# Tuning a minibinder against a transposase domain

The target is a transposase InsH N-terminal domain-containing protein from Streptococcus.

Target sequence: MFHKEKTDYNRCQYGFHTIDELVPEDHFLRQLEAEVDFDFIYDLVEETYSPDQGRPSLDPVMLVKIPLLQCFYGIRSMRQTIKDIEVNVAYRWFLGLSLDDKVPHFTTYGKNYSRRFQDKALITEIFSQVLHQALCAGLINPSEIFVDGTHIKAAANSQKYHK

Starting binder sequence: MLSERLERIRNLLFEVIESGGSEKDQRVALTLQIFYGNPLQRASSDDDFIEILEDLLEFVDDFYKDGLISDEDYEFKKKILKEVKELLEQ

Modelled complex:
Amino acid sequence: MFHKEKTDYNRCQYGFHTIDELVPEDHFLRQLEAEVDFDFIYDLVEETYSPDQGRPSLDPVMLVKIPLLQCFYGIRSMRQTIKDIEVNVAYRWFLGLSLDDKVPHFTTYGKNYSRRFQDKALITEIFSQVLHQALCAGLINPSEIFVDGTHIKAAANSQKYHK
Amino acid sequence: MLSERLERIRNLLFEVIESGGSEKDQRVALTLQIFYGNPLQRASSDDDFIEILEDLLEFVDDFYKDGLISDEDYEFKKKILKEVKELLEQ
């Protein structure tokens, strides 16, 4: 038997927590961040990097991580992926976003993608290296990995950690 | 699994995300394939395709507004998206 609680009485309480405190230590995204070196992406895009005519450039590692989230969590569209980032502290943690960071409209991220990533070979190399590292760490299922040019499929190994 | 109508819709939407003549058009196509290639493979209902259609309409208009696709590619994609909309309304 359990007590009935009014669901709204805790919604207005303030908490003093970092985003880091809110993400469990066994969370899939923590393991992914610990086992995968994303810094190679900066080297691969460095020669193609240029300022967007006075507009701030989005971090290329963050831009790569967004489709990875969509892939690993089976999210049905980029629009929904961006909506999920708005409310999911683990996603914000993984992407390097604070609670105060505004999450732009999904087409804005798509435009940044188009400006940053110039060809299929570059994108294929990036995702192949990321998925290879994750596979070697046992974080994704070998039977569910698929990279076909621009199509990416991978599933978290649910037997090792909480999704 | 898919009806003939939904299979035609899927093929048309794949043409939208795969088309591109110029280098800038090809970069937009690559972006669309990354985010919608798998959703298109898995889509199975009118509602799935309506959601993808609405997203692609917004993307194509927004890319064009910012000069990221050519006039030719914009007209091509919009023509196909209009045809898909008509098929979904049948």
């Amino acid at each position: 038997m359990f007590h009935k609680e009014k669901t709204d009485y805790n919604r207005c309480q303030y908490g003093f927590h970092t985003i880091d405190e809110l993400v469990p230590e066994d969370h899939f995204l923590r393991q992914l961040e610990a086992e995968v070196d994303f810094d190679f992406i900066y080297d691969l895009v460095e020669e193609t990097y240029s300022p967007d005519q006075g507009r701030p450039s989005l971090d290329p590692v963050m831009l790569v991580k967004i489709p990875l989230l969509q892939c690993f969590y089976g999210i049905r569209s980029m629009r929904q992926t961006i909506k999920d980032i708005e409310v999911n502290v683990a996603y914000r943690w993984f992407l390097g976003l604070s609670l105060d960071d505004k999450v732009p409209h999904f087409t804005t991220y798509g435009k940044n993608y188009s400006r940053r990533f110039q060809d299929k070979a570059l994108i294929t190399e990036i995702f192949s290296q990321v998925l290879h590292q994750a596979l070697c760490a046992g974080l994704i299922n070998p039977s569910e990995i698929f990279v076909d040019g621009t199509h990416i499929k991978a599933a978290a190994n649910s037997q090792k950690y909480h999704k | 699994m898919l009806s003939e109508r939904l299979e035609r819709i899927r093929n048309l939407l794949f043409e939208v995300i795969e088309s591109g003549g110029s280098e800038k058009d090809q970069r937009v196509a690559l972006t669309l394939q990354i985010f919608y290639g798998n959703p298109l493979q898995r889509a199975s209902s009118d509602d799935d395709f309506i959601e993808i259609l609405e997203d692609l309409l917004e993307f194509v208009d927004d890319f064009y507004k910012d000069g990221l696709i050519s006039d030719e590619d914009y007209e091509f994609k919009k023509k196909i998206l209009k045809e898909v909309k008509e098929l979904l309304e049948q």

All structures and mutation effects here are computed predictions, not measurements.

## Binder helix 3 and the target around G110

What does F59Q do to binder helix 3, where F59 rests against target M78, F106, T107 and G110?

Result: Predicted binding is reduced. Q59 keeps only T107, hydrogen bonding to its backbone. Binder F35 loses its backbone hydrogen bond to target Q70, and binder Y36 leaves target S77 and M78. A flexible amide probably covers this patch less well than a ring.

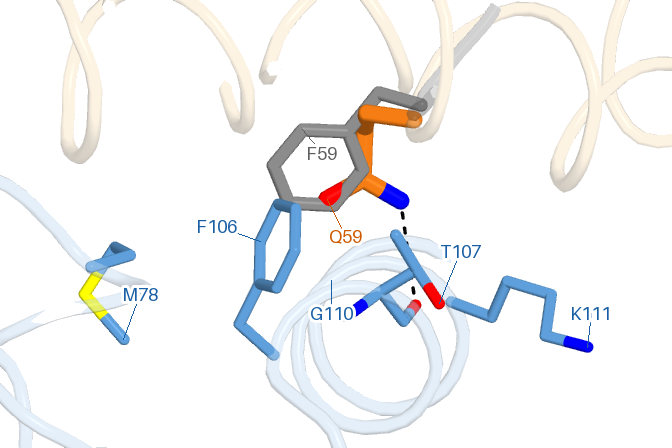
F59Q, with the old side chain gray, the new one orange, and target M78, F106, T107 and G110 blue. Each close-up shows one of several predicted models, with close polar atoms joined by dashes; the description keeps to bonds found in a majority of the models.

Can lysine, in F59K, take over the same phenylalanine's contacts?

Result: The candidate ranks far below the starting design and cannot be placed reliably on the target. Burying a charge near target M78 and F106 is a plausible cost.

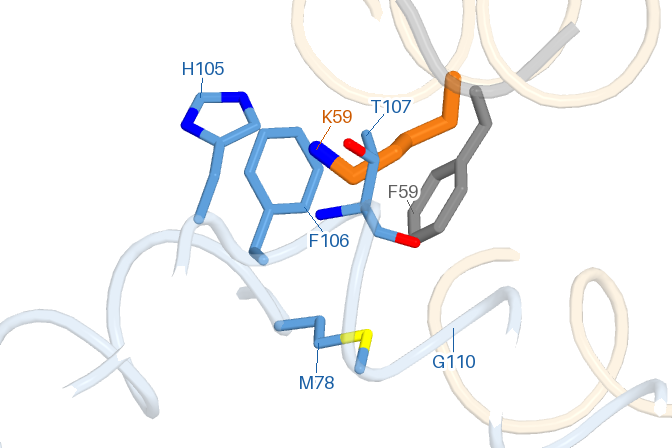
F59K laid onto the earlier design's pose, beside target M78, F106 and T107.

Binder F63, one turn along, touches target G110 and K111. What follows from F63Q?

Result: Predicted binding is essentially unchanged, so the starting design stays. Q63 keeps target K111 and hydrogen bonds to S114, suggesting that this ring is replaceable.

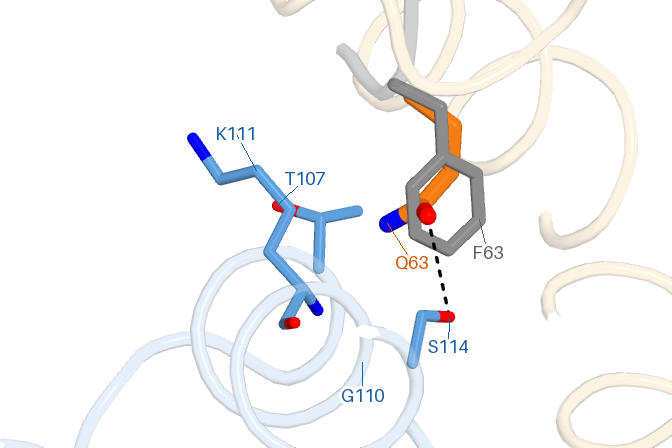
F63Q beside target G110, K111 and S114.

What if F63Y accompanies D66A, which removes an aspartate that forms salt bridges with target K111 and R115?

Result: Predicted binding is sharply reduced. Y63 hydrogen bonds to the target backbone at G110 and K111, but A66 only grazes K111. The lost charge pairing is the likelier cause, though neither mutation is tested alone.

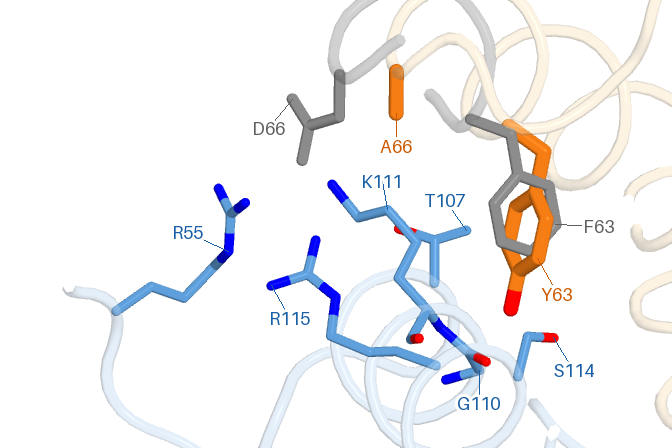
F63Y and D66A near target G110, K111 and R115.

Binder D55 and E58 both pair with target R79 and touch F106, and E58 hydrogen bonds to target H105. How does D55N with E58T fare?

Result: This candidate ranks far lower, leaving the starting design in place. Both new residues touch F106, and N55 hydrogen bonds to the R79 backbone, but both salt bridges vanish. The arginine appears to need an acidic partner, though the two mutations' shares are unknown.

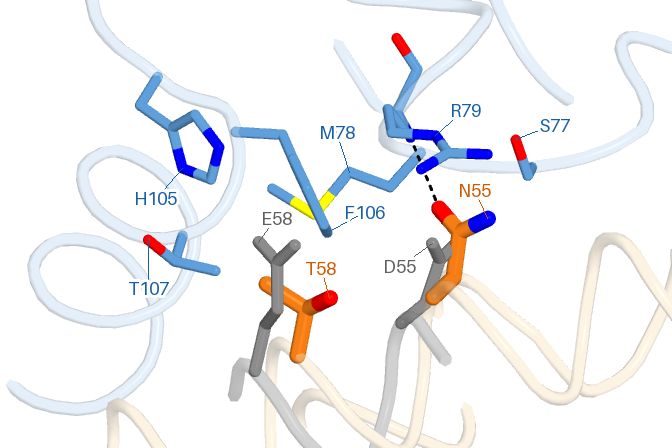
D55N and E58T with target R79, H105 and F106.

## Binder helix 2 and the flanking contacts

Binder I34, on helix 2, lies against target P67, Y113 and I123. What is the effect of I34D?

Result: Predicted binding is improved, and I34D is carried forward. D34 gives up P67 and I123 but hydrogen bonds to Y113, while binder F35 gains contact with target Y109 and G110. A carboxylate is a good partner for a tyrosine hydroxyl, and that bond, with the neighboring ring's new packing, may outweigh the lost hydrophobic contact.

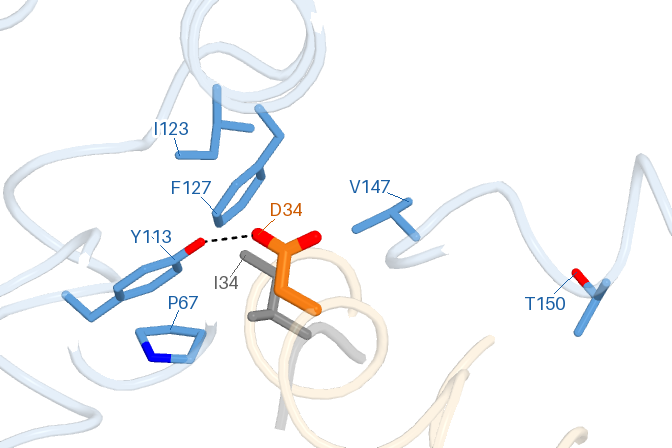
I34D among target P67, Y113 and I123.

In the best design so far, binder L30 touches target K120, and E51 on binder helix 3 touches target S77. What comes of L30F with E51N?

Result: The pair ranks lower and is dropped. F30 still meets K120, but N51 has no stable partner. The binder shifts, losing its F35 backbone bond to target Q70 and its P39 contact with target R76. That shift may explain the decline, but cannot be assigned to either mutation.

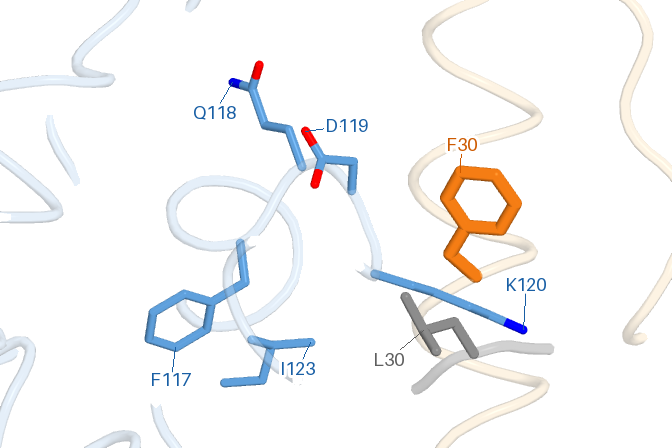
L30F near target Q118, D119 and K120.

Binder R27 on helix 2 meets target Q118, and binder loop residue L68 meets target K111. Do R27V and L68M make a difference?

Result: The ranking is about the same, and neither is kept. V27 retains Q118, and M68 adds target R115. The charge at binder position 27 seems dispensable.

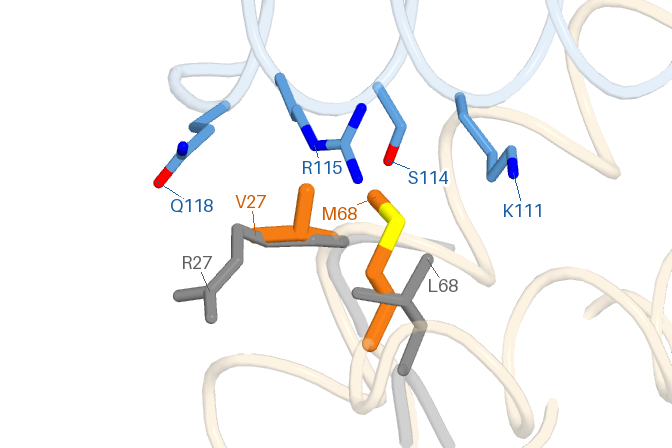
R27V and L68M with target K111, R115 and Q118.

## Binder helix 3 along target R76, R79 and F106

Binder E58 pairs with target R79 and contacts H105, F106 and T107, while binder F59 covers target F106, T107 and G110. What happens with E58R and F59K?

Result: Predicted binding is greatly reduced, and no dependable pose emerges. F59K was already damaging alone. R58 might also repel R79, but its share cannot be separated.

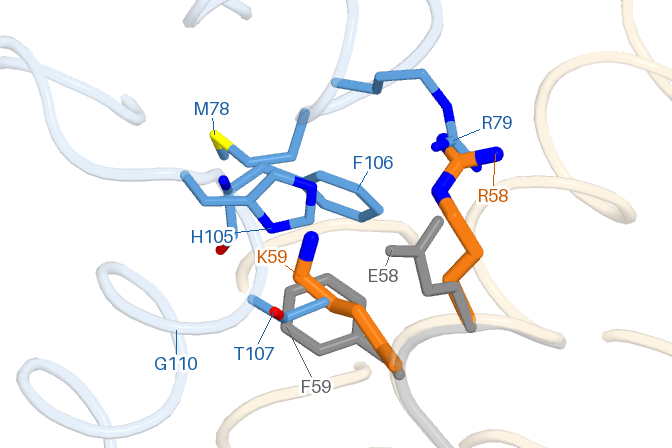
E58R and F59K laid onto the earlier design's pose, near target R79, F106 and T107.

With binder E51 against target S77 and binder F59 on that same patch, how does E51I with F59Y compare?

Result: The candidate ranks higher, and both mutations join I34D. I51 lies against target R76. Y59 preserves the ring's contacts and adds a hydrogen bond to the target F106 backbone. Anchoring the ring with a hydroxyl may help, as may isoleucine against the arginine's nonpolar stem, but neither effect is isolated.

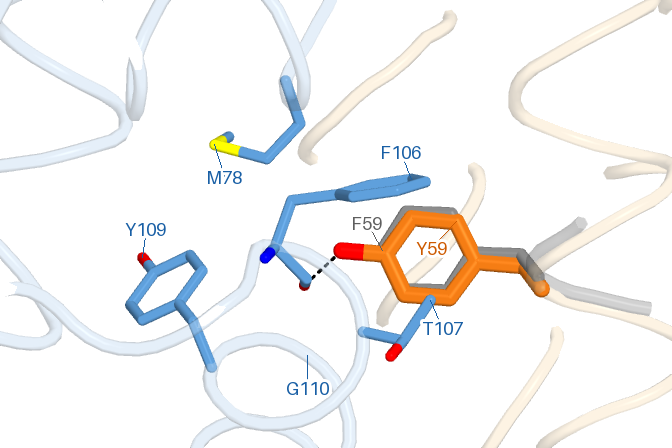
F59Y against target F106, T107 and G110.

## Along both binder helices

Binder Q41, on helix 2, only brushes target K153. What does Q41M change?

Result: Predicted binding is effectively unchanged, so Q41 stays. M41 reaches target I152, but this hydrophobic contact apparently adds little.

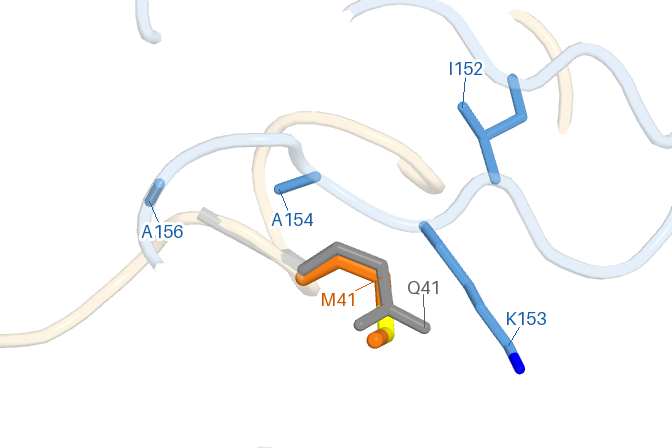
Q41M near target I152 and K153.

Binder L30 and I51 touch target K120 and R76, respectively. Where does L30F with I51A rank?

Result: It ranks about level with the best design so far and is not adopted. Both contacts persist, suggesting that position 51 needs little bulk. This also hints that E51N drove the earlier decline with L30F, although the surrounding sequence differs.

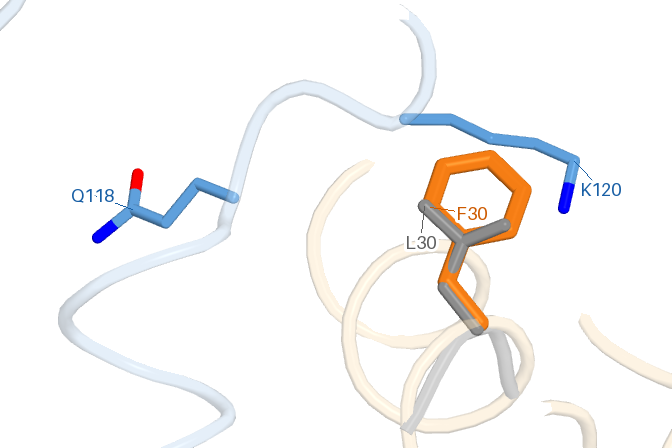
L30F beside target Q118 and K120.

Binder E54, on helix 3, hydrogen bonds through its backbone to target R79. Does shortening it with E54D matter?

Result: Predicted binding is about the same, and E54 is retained. The bond survives, as expected for one that does not use the binder's side chain.

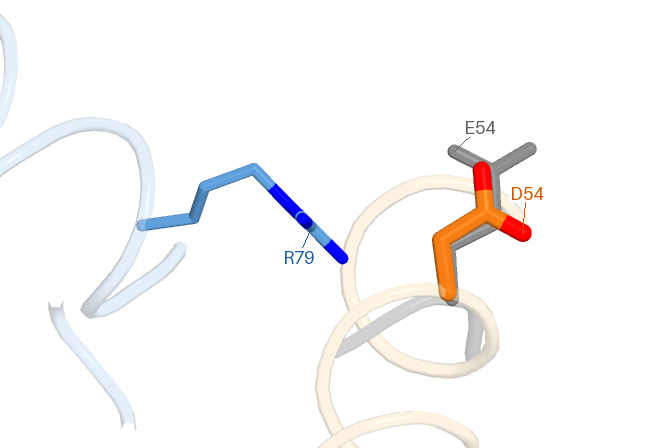
E54D beside target R79.

## Around target K111 and R76

Binder D62 touches target T107 and forms a salt bridge with K111, while binder F63 touches target G110 and K111. What do D62R and F63I do together?

Result: The ranking hardly moves, and neither is kept. R62 hydrogen bonds to T107 but brings a positive charge near K111, which I63 scarcely reaches. New hydrogen bonds from binder E58 to target H105 and from binder Y59 to the target G110 backbone may compensate.

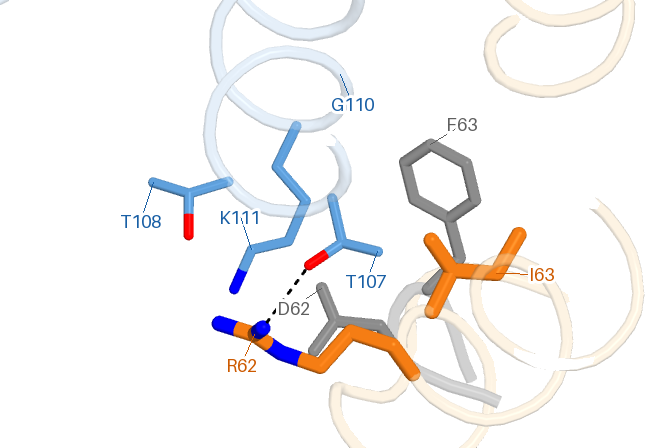
D62R and F63I with target T107, G110 and K111.

Binder D47 on helix 3 grazes target R76, and binder L68 rests on target K111. What is the outcome of D47E with L68F?

Result: Predicted binding is practically unchanged, so the best design so far stands. E47 forms a salt bridge with R76, and F68 spreads over target K111, S114 and R115. The contacts do not explain why no gain follows.

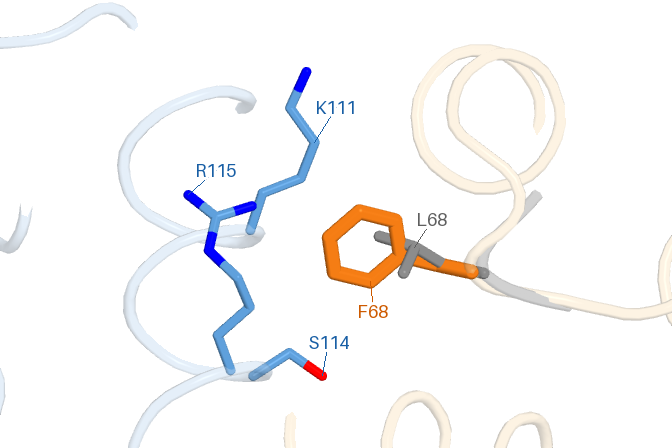
L68F against target K111, S114 and R115.

## What the target wants from a binder

The best design overall carries I34D, E51I and F59Y. It ranks far above the start, with a confidently predicted interface.

Its sequence: MLSERLERIRNLLFEVIESGGSEKDQRVALTLQDFYGNPLQRASSDDDFIIILEDLLEYVDDFYKDGLISDEDYEFKKKILKEVKELLEQ

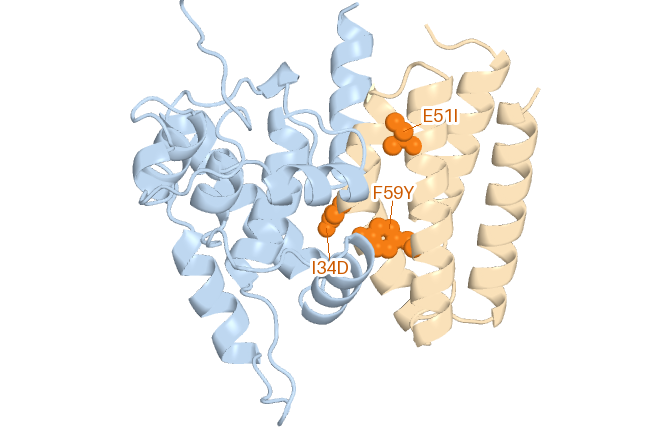
The whole complex, with the target pale blue, the binder pale orange, and the I34D, E51I and F59Y side chains as orange spheres.

On binder helix 2, the predictions favor aspartate at 34, hydrogen bonded to target Y113. Beside it, binder F35 nestles among target P67, M78, Y109, G110 and Y113, and looks central although it is never mutated.

On binder helix 3, they favor an aromatic ring at 59 over target F106, T107 and G110, with tyrosine ranking best alongside a nonpolar residue at 51. They also favor acids at 55 and 58 facing target R79, and probably at 66 facing target K111, though that evidence comes from paired mutations.

Binder positions 27, 41, 47, 54, 62 and 68 tolerate the substitutions tried, and 63 accepts glutamine or isoleucine, all without predicted gain. The changes to avoid are glutamine or lysine at 59, neutralizing 55 and 58 together, F63Y with D66A, and L30F with E51N.